Designing a nanobody against RsfS

Our target was RsfS, the bacterial ribosomal silencing factor, which keeps the two ribosomal subunits from joining. The site spanned a largely hydrophobic set of strands and the loops and helices around them.

The target sequence: MAQKILPSKLRDLVSSSLDELKAVDPVTINVKKLSSFTDYMIIASGTSNRHIQSIGKKVLEDLKAKNIKPLGLEGEGSEEWVLIDAGDVVLHLMSASARAFYDLESLWDPELIR

The starting nanobody: DVQLVESGGGLVQAGGSLRLSCAASGFTSSYSIYYWGRQAPGKGREWVSGIMTYINLPAYASSVKGRFTISRDNAKNTLYLQMNNLKPEDTALYYCARDDVPGPGQIYWGQGTQVTVSS

Folding the sequences together gives this model.
Amino acid sequence: MAQKILPSKLRDLVSSSLDELKAVDPVTINVKKLSSFTDYMIIASGTSNRHIQSIGKKVLEDLKAKNIKPLGLEGEGSEEWVLIDAGDVVLHLMSASARAFYDLESLWDPELIR
Amino acid sequence: DVQLVESGGGLVQAGGSLRLSCAASGFTSSYSIYYWGRQAPGKGREWVSGIMTYINLPAYASSVKGRFTISRDNAKNTLYLQMNNLKPEDTALYYCARDDVPGPGQIYWGQGTQVTVSS
Repeated sequence: MAQKILPSKLRDLVSSSLDELKAVDPVTINVKKLSSFTDYMIIASGTSNRHIQSIGKKVLEDLKAKNIKPLGLEGEGSEEWVLIDAGDVVLHLMSASARAFYDLESLWDPELIR
Repeated sequence: DVQLVESGGGLVQAGGSLRLSCAASGFTSSYSIYYWGRQAPGKGREWVSGIMTYINLPAYASSVKGRFTISRDNAKNTLYLQMNNLKPEDTALYYCARDDVPGPGQIYWGQGTQVTVSS
């Protein structure tokens, strides 16, 4: 039985998981006006591969506890970047270096995307 | 085995429109970012537009915002750039690029298509 969850509550659930495992510098971008599929993009960092994987695992566990199956999961085992697609919320877990290199936050800022 | 092929460039008068296409083949991941870039004679490469395919989220450089529209046809695996109200300063070699996400940063590039805007 799939639970219906508001996009903002899904955002808060993922953010809570990130906070619990001390993800670094989480940023939430509201992309609802620009995206066809997703309301929020969350970008956060881990301090090591192990930390990134631990955060990702926690997010997946907390989604499962709410009976939410992710639409996609990429980068398991990656040292630098894990993507969790929960539909209305997409999470990018990145090393600090990958995050700086790709600069998703600046290029995809809703103020700049109009 | 992977390939990006641009088409649709040409000569157009200022104020005119063109639609560029970028046909992608050989890629297996549906989580990707596609880009349009351009390079004018004697200048460095300039980022023009991008789209995160998995959330259909477009982005634009300030110089083209409101005039250019990036889009993608999932069924044809083709990226588009609709360019309206073209100006002479839009003259450049336009190329598409793809980065799989997440990935080790291997960016795949097309060879480009020339756009020339006359006054």

Numbering runs sequentially along each chain, without an antibody scheme. However plausible they look, the structures and binding effects were all computed, never measured. At each step, a script changed the best nanobody so far, which I'll call the reference, and the variant was compared with it.

Step 1. We began with Y54Q+L57V+D99Q. In CDR2, Y54 lay against target L83 and V90 and hydrogen-bonded to H92, while L57 touched target V31, L34, W108 and I113. In CDR3, D99 hydrogen-bonded to target Y102. For binding, the combination was predicted to be detrimental. No reliable pose emerged, but the smaller CDR2 side chains may have covered the hydrophobic surface less well.

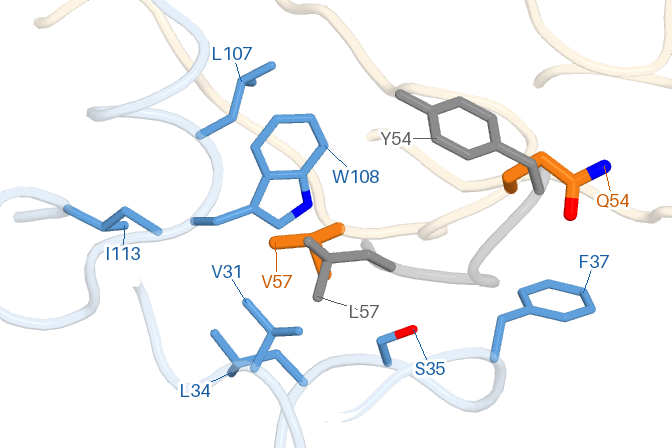
L57V+Y54Q near target V31, L34 and W108, with old side chains gray, new ones orange and target residues blue. Only one of the repeated predictions is pictured each time, with dashes for its possible hydrogen bonds; the text follows the consensus of the predictions, so the two can differ.

Step 2. Next came Y31D+P58K+V101I. Y31, in CDR1, rested on target G72, E74 and L83 and hydrogen-bonded to D85. P58 grazed target L34, W108 and I113, and V101 met target W81. The predicted effect on binding was strongly detrimental. The variant could not be placed with confidence, though an aspartate beside two target acids would plausibly be repelled.

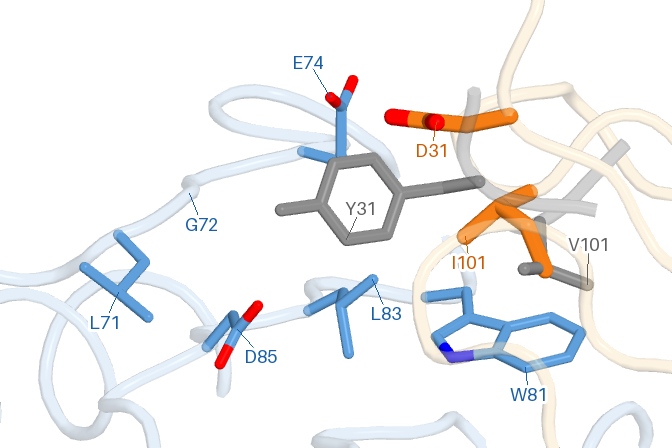
Y31D+V101I with target E74, W81, L83 and D85.

Step 3. Here we modeled Y31K+N56G+P102S. Y31 bonded to target D85, N56 in CDR2 bonded to target S36 and touched F37, and P102 in CDR3 met target E74 and W81 through L83. The changes appeared to impair predicted binding severely. The pose was uncertain, but a charge complementary to the nearby acids apparently could not offset the three side chains lost.

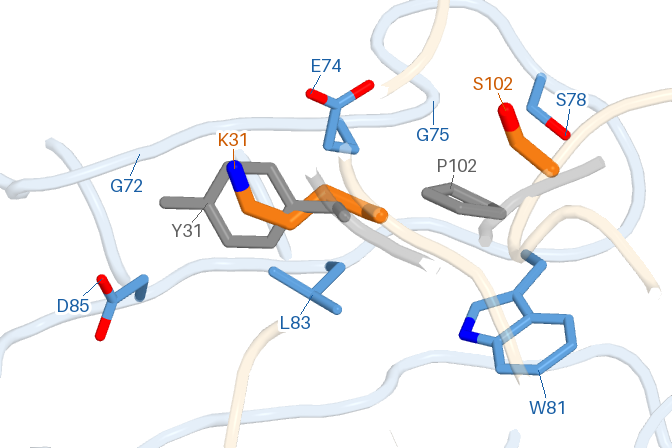
Y31K+P102S with target E74, W81 and D85.

Step 4. G103R+G105Y+Q106I altered CDR3, where both glycines brushed target Y102, G103 also grazed target W81, and Q106 had no lasting contact. The modeled interaction gained strength, and this variant became the reference. Y105 packed against target E80, A98 and F101 and hydrogen-bonded to E80, S97 and the A98 backbone, while its own backbone bonded to target Y102. Binder I107 also reached target F101, although P102 lost some packing. Since R103 and I106 hardly met the target, the tyrosine seemed the likeliest contributor, but it was never tested alone.

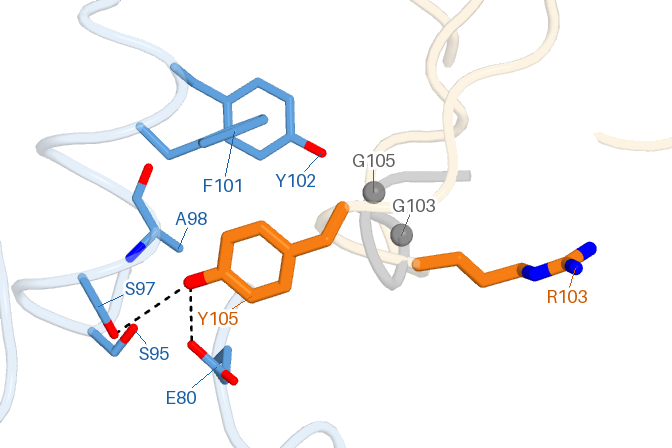
G105Y+G103R with target E80, S97, A98, F101 and Y102.

Step 5. Y31H+Y105E replaced two tyrosines, one bonded to target D85 and the other to target E80 and S97. For binding, the pair was predicted to be highly detrimental. With no dependable pose, I can only suggest that histidine fell short of target D85, or that glutamate repelled target E80.

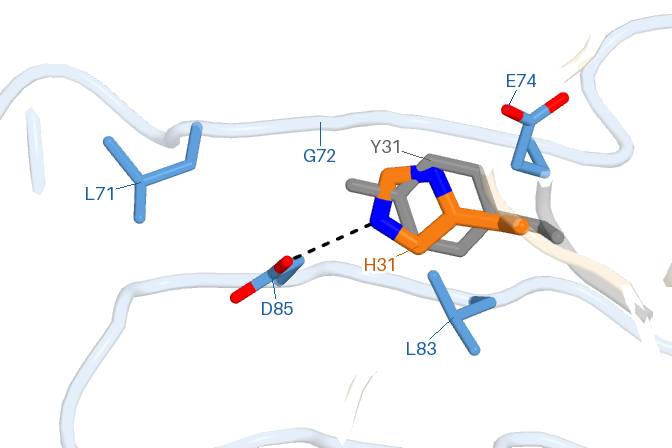
Y31H with target G72, E74, L83 and D85.

Step 6. Y31N+G50I+A59I changed the tyrosine on target L83 and D85, plus two small CDR2 residues: G50 skimmed target W108, and A59 sat against it. The computed effect on binding was very unfavorable. The geometry was unresolved, so a lost ring and crowding around target W108 both remained possible causes.

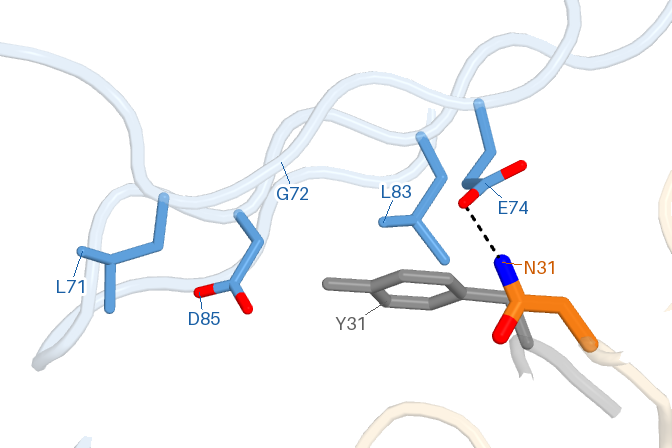
Y31N with target G72, E74, L83 and D85.

Step 7. We then modeled I55L+D99A+V101I. I55, in CDR2, touched target T38 and V90, with a backbone bond to S35. D99 now leaned on target Y102, and V101 on target W81 and L83. The set appeared to enhance predicted binding and was carried forward. L55 kept the old contacts, reached target M41 and added a backbone-to-backbone bond with target S36. A99 and I101 kept their partners, and framework K65 bonded to the backbones of target E111 and L112. Leucine, branching farther from the backbone, may have let the loops settle together, though the three effects were not separated.

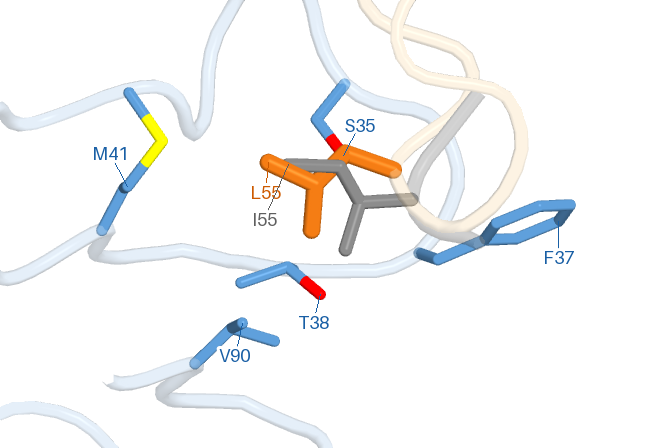
I55L with target S35, T38, M41 and V90.

Step 8. Y31T+L55Y+L57F removed the ring beside target D85 and added two in CDR2, where L55 met target T38, M41 and V90, and L57 met target V31, L34, S35 and W108. The predicted interaction lost much of its strength against the reference. No trustworthy pose resulted. Perhaps the new rings were too bulky, or threonine too short.

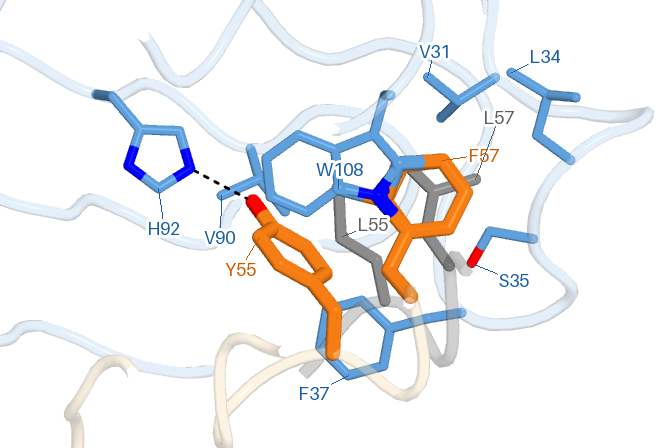
L55Y+L57F with target V31, L34, V90 and W108.

Step 9. M52W+P58L+P102H followed. M52, in CDR2, nestled among target M41, L104 and W108, P58 lightly touched target L34, W108 and I113, and P102 met target E74, G75 and W81. For binding, this was computed to be very harmful. The placement was unclear, but tryptophan could have overfilled the methionine's space, and losing two prolines could have loosened the loops.

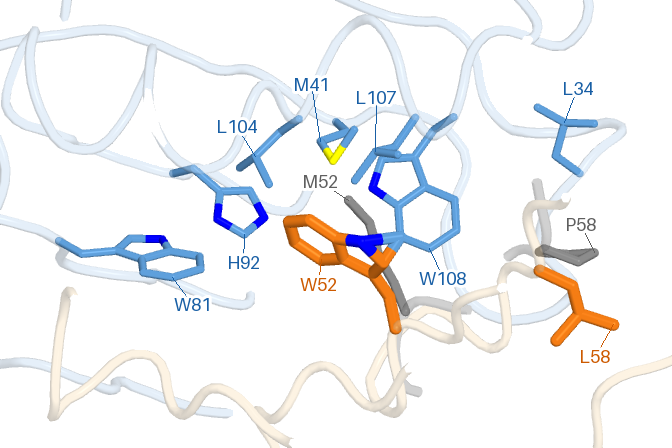
M52W+P58L with target L34, M41, L104 and W108.

Step 10. Y31I+Y54N+N56L replaced side chains that hydrogen-bonded to target D85, H92 and S36, respectively. The expected effect on binding was strongly detrimental. New contacts could not be assigned, but isoleucine and leucine side chains cannot hydrogen-bond, and asparagine probably lacked tyrosine's reach.

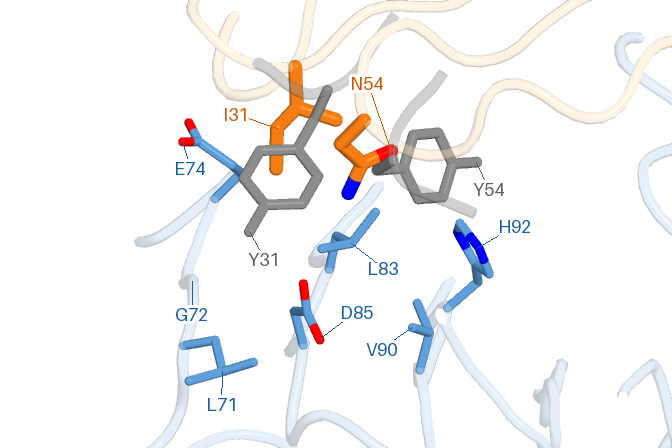
Y31I+Y54N with target L83, D85, V90 and H92.

Step 11. The next model carried S32T+I101V. S32, in CDR1, had no stable target contact, and I101 lay on target W81 and L83. The pair appeared to improve predicted binding, giving a new reference. T32 still made no stable contact, and the restored valine kept the same partners. Elsewhere, binder Y35 and A59 reached target L107 and binder L57 reached target M41, while binder Y54 and K65 each lost a contact. The contacts at the changed positions did not explain the gain.

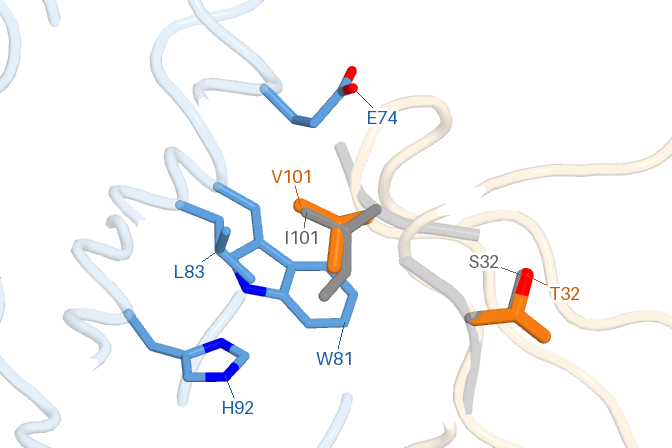
I101V+S32T with target E74, W81, L83 and H92.

Step 12. Y54M+D100M changed the tyrosine that lay on target L83 and bonded to H92, and a CDR3 aspartate that only skirted target W81. The modeled interaction was much weaker than the reference's, with no settled pose. Methionine is hydrophobic but has neither ring nor hydroxyl, which may have mattered, although D100 might also have supported its own loop.

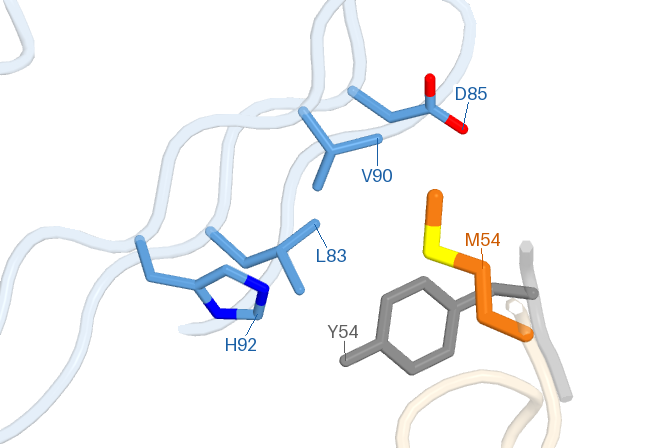
Y54M with target L83, D85, V90 and H92.

Step 13. In Y31S+L55I+L57F, the outgoing tyrosine bonded to target D85, L55 touched target T38 and V90, and L57 sat among target V31, L34, M41 and W108. For binding, the trio was predicted to be severely detrimental. The pose was doubtful. As in step 8, a shortened residue 31 accompanied phenylalanine at 57, so either could have been responsible, as could undoing the leucine at 55.

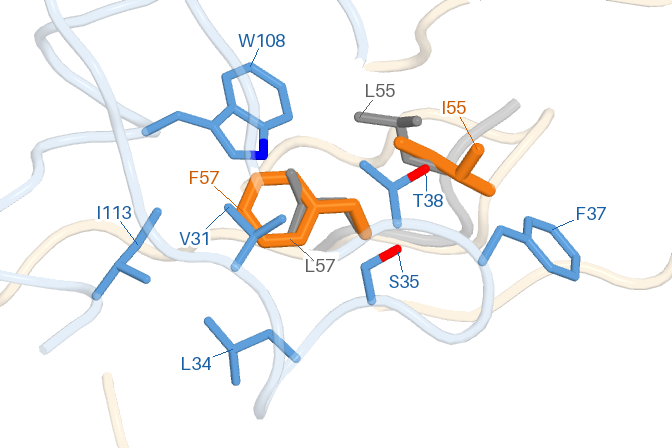
L57F+L55I, laid onto the earlier design's pose, with target V31, L34, T38 and W108.

Step 14. A99P+P102S+Y105G returned to CDR3. A99 touched target Y102, P102 touched target E74, and Y105 covered target S97, A98 and F101 while bonding to E80 and S95. The predicted effect on binding was strongly unfavorable. P99 still met target Y102, but S102 had no steady partner, and G105 merely brushed target F101 and Y102. Binder I33 and Y35 also lost target W108. Removing the tyrosine probably contributed, as might moving a proline within the loop.

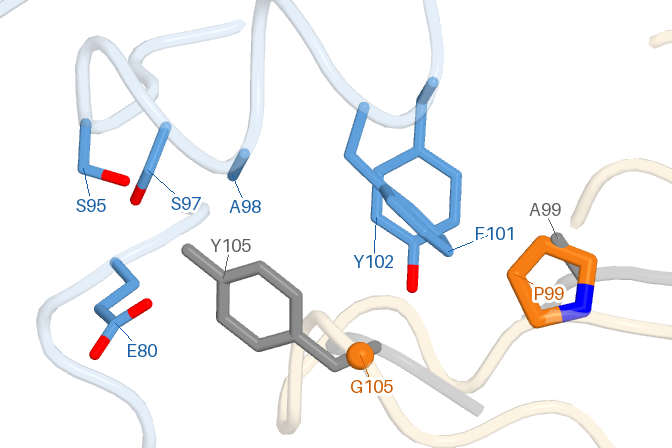
Y105G+A99P with target E80, S95, F101 and Y102.

Step 15. This time we modeled Y31T+Y35P+I107P. Y31 bonded to target D85, Y35 in CDR1 lay on target L107 and W108, and I107 in CDR3 lay on target F101 and Y102. Predicted binding appeared greatly impaired, and no convincing pose was found. Beyond the lost packing, the prolines may have distorted the nanobody's backbone.

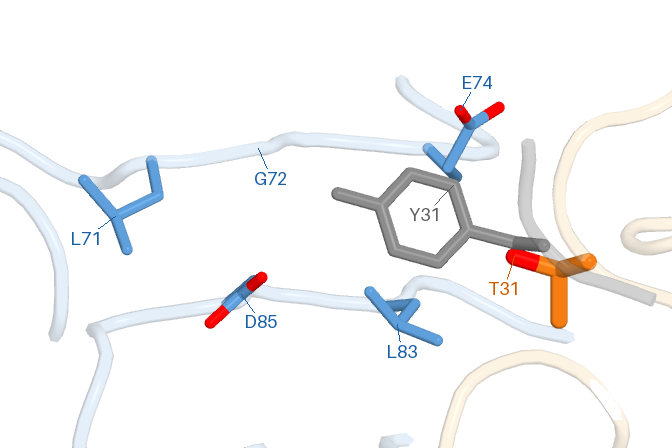
Y31T with target G72, E74, L83 and D85.

Step 16. L55I+V101I+Y105G changed the leucine on target T38 and V90, the valine on target W81 and L83, and the tyrosine between target E80 and F101. The computed interaction lost strength against the reference. I55 lacked the packing on target V90 and the backbone bond to S36, I101 kept the same partners, and G105 held only its backbone bond to target Y102. This supported roles for L55 and Y105 without separating them.

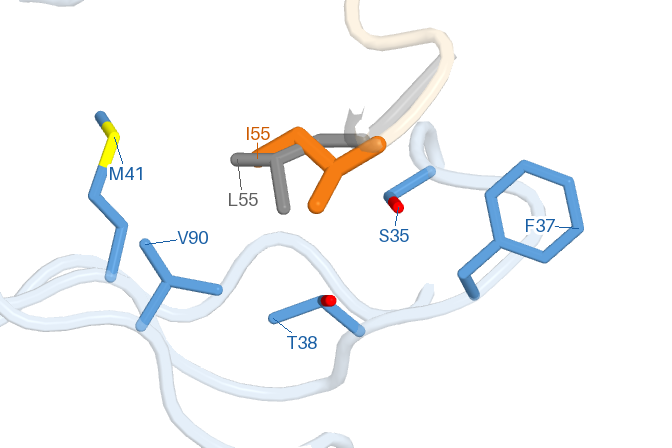
L55I with target S35, T38, M41 and V90.

Step 17. G50I+A99L enlarged two small residues: G50 grazed target L107 and W108, and A99 rested on target Y102. For binding, the pair was predicted to be highly detrimental. I50 reached target L107 and L99 added target W81, but binder I33 and Y35 lost target W108, and Y35 also lost target L107. The added bulk may have made its own contacts by displacing more useful ones.

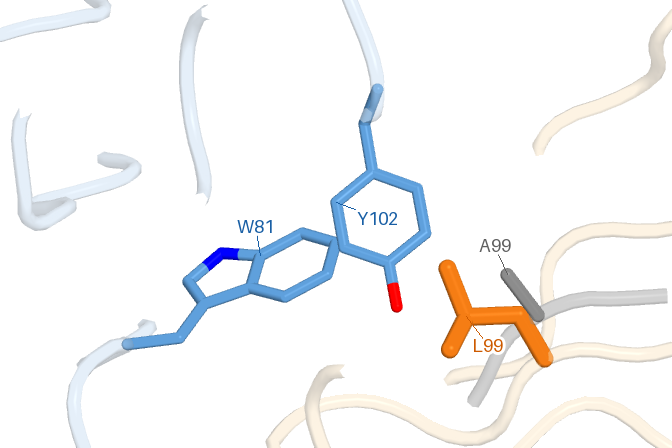
A99L with target W81 and Y102.

Step 18. I51F+L57M+A59I lay within CDR2. I51 skimmed target W108, L57 touched target V31, L34, S35, M41 and W108, and A59 met target L107 and W108. The modeled effect on binding was strongly detrimental. F51 had no lasting contact, M57 lost target M41 and the backbone bond to W108, and I59 lost target L107. Binder L55 also lost its bond to target S36. A new salt bridge from binder K65 to target D109 apparently could not compensate for a poorer CDR2 fit.

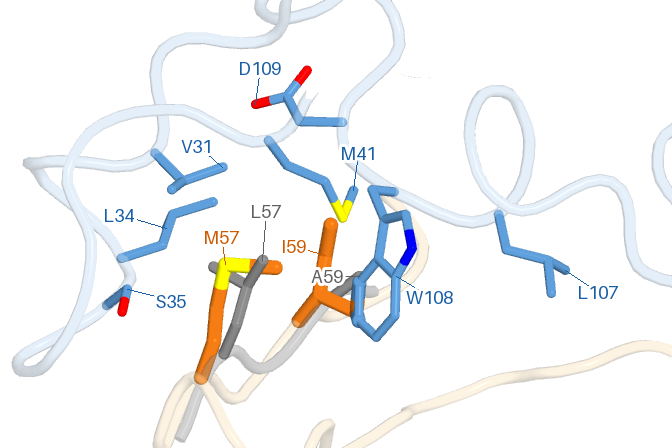
L57M+A59I with target V31, L34, M41, L107 and W108.

The best design was therefore the one from step 11. It carried S32T+I55L+D99A+G103R+G105Y+Q106I, had a confidently modeled interface, and was predicted to bind far better than the start.

Its sequence: DVQLVESGGGLVQAGGSLRLSCAASGFTSSYTIYYWGRQAPGKGREWVSGIMTYLNLPAYASSVKGRFTISRDNAKNTLYLQMNNLKPEDTALYYCARADVPRPYIIYWGQGTQVTVSS

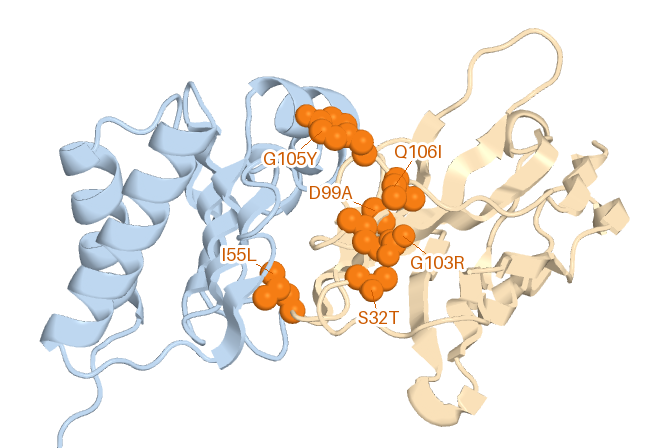
The whole final complex, with the target pale blue, the binder pale orange and side chains that differ from the start as orange spheres.

So what did this target want? The predictions favored three binder tyrosines that combined packing with hydrogen bonds: Y31 at target D85, Y54 at target H92, and Y105 between target E80 and F101. They favored medium-sized hydrophobic side chains in CDR2, namely M52, L55 and L57, with polar N56 bonding to target S36. Binder I33, Y35 and A59 covered target W108, while binder V101 and I107 covered target W81 and F101, respectively.

The predictions disfavored replacing those tyrosines, putting rings at binder positions 52, 55 or 57, introducing prolines at 35, 99 or 107, and adding bulk at 50, 59 or 99, where glycine or alanine seemed to leave room for neighboring contacts. Because every step combined changes, each of these preferences remained an inference.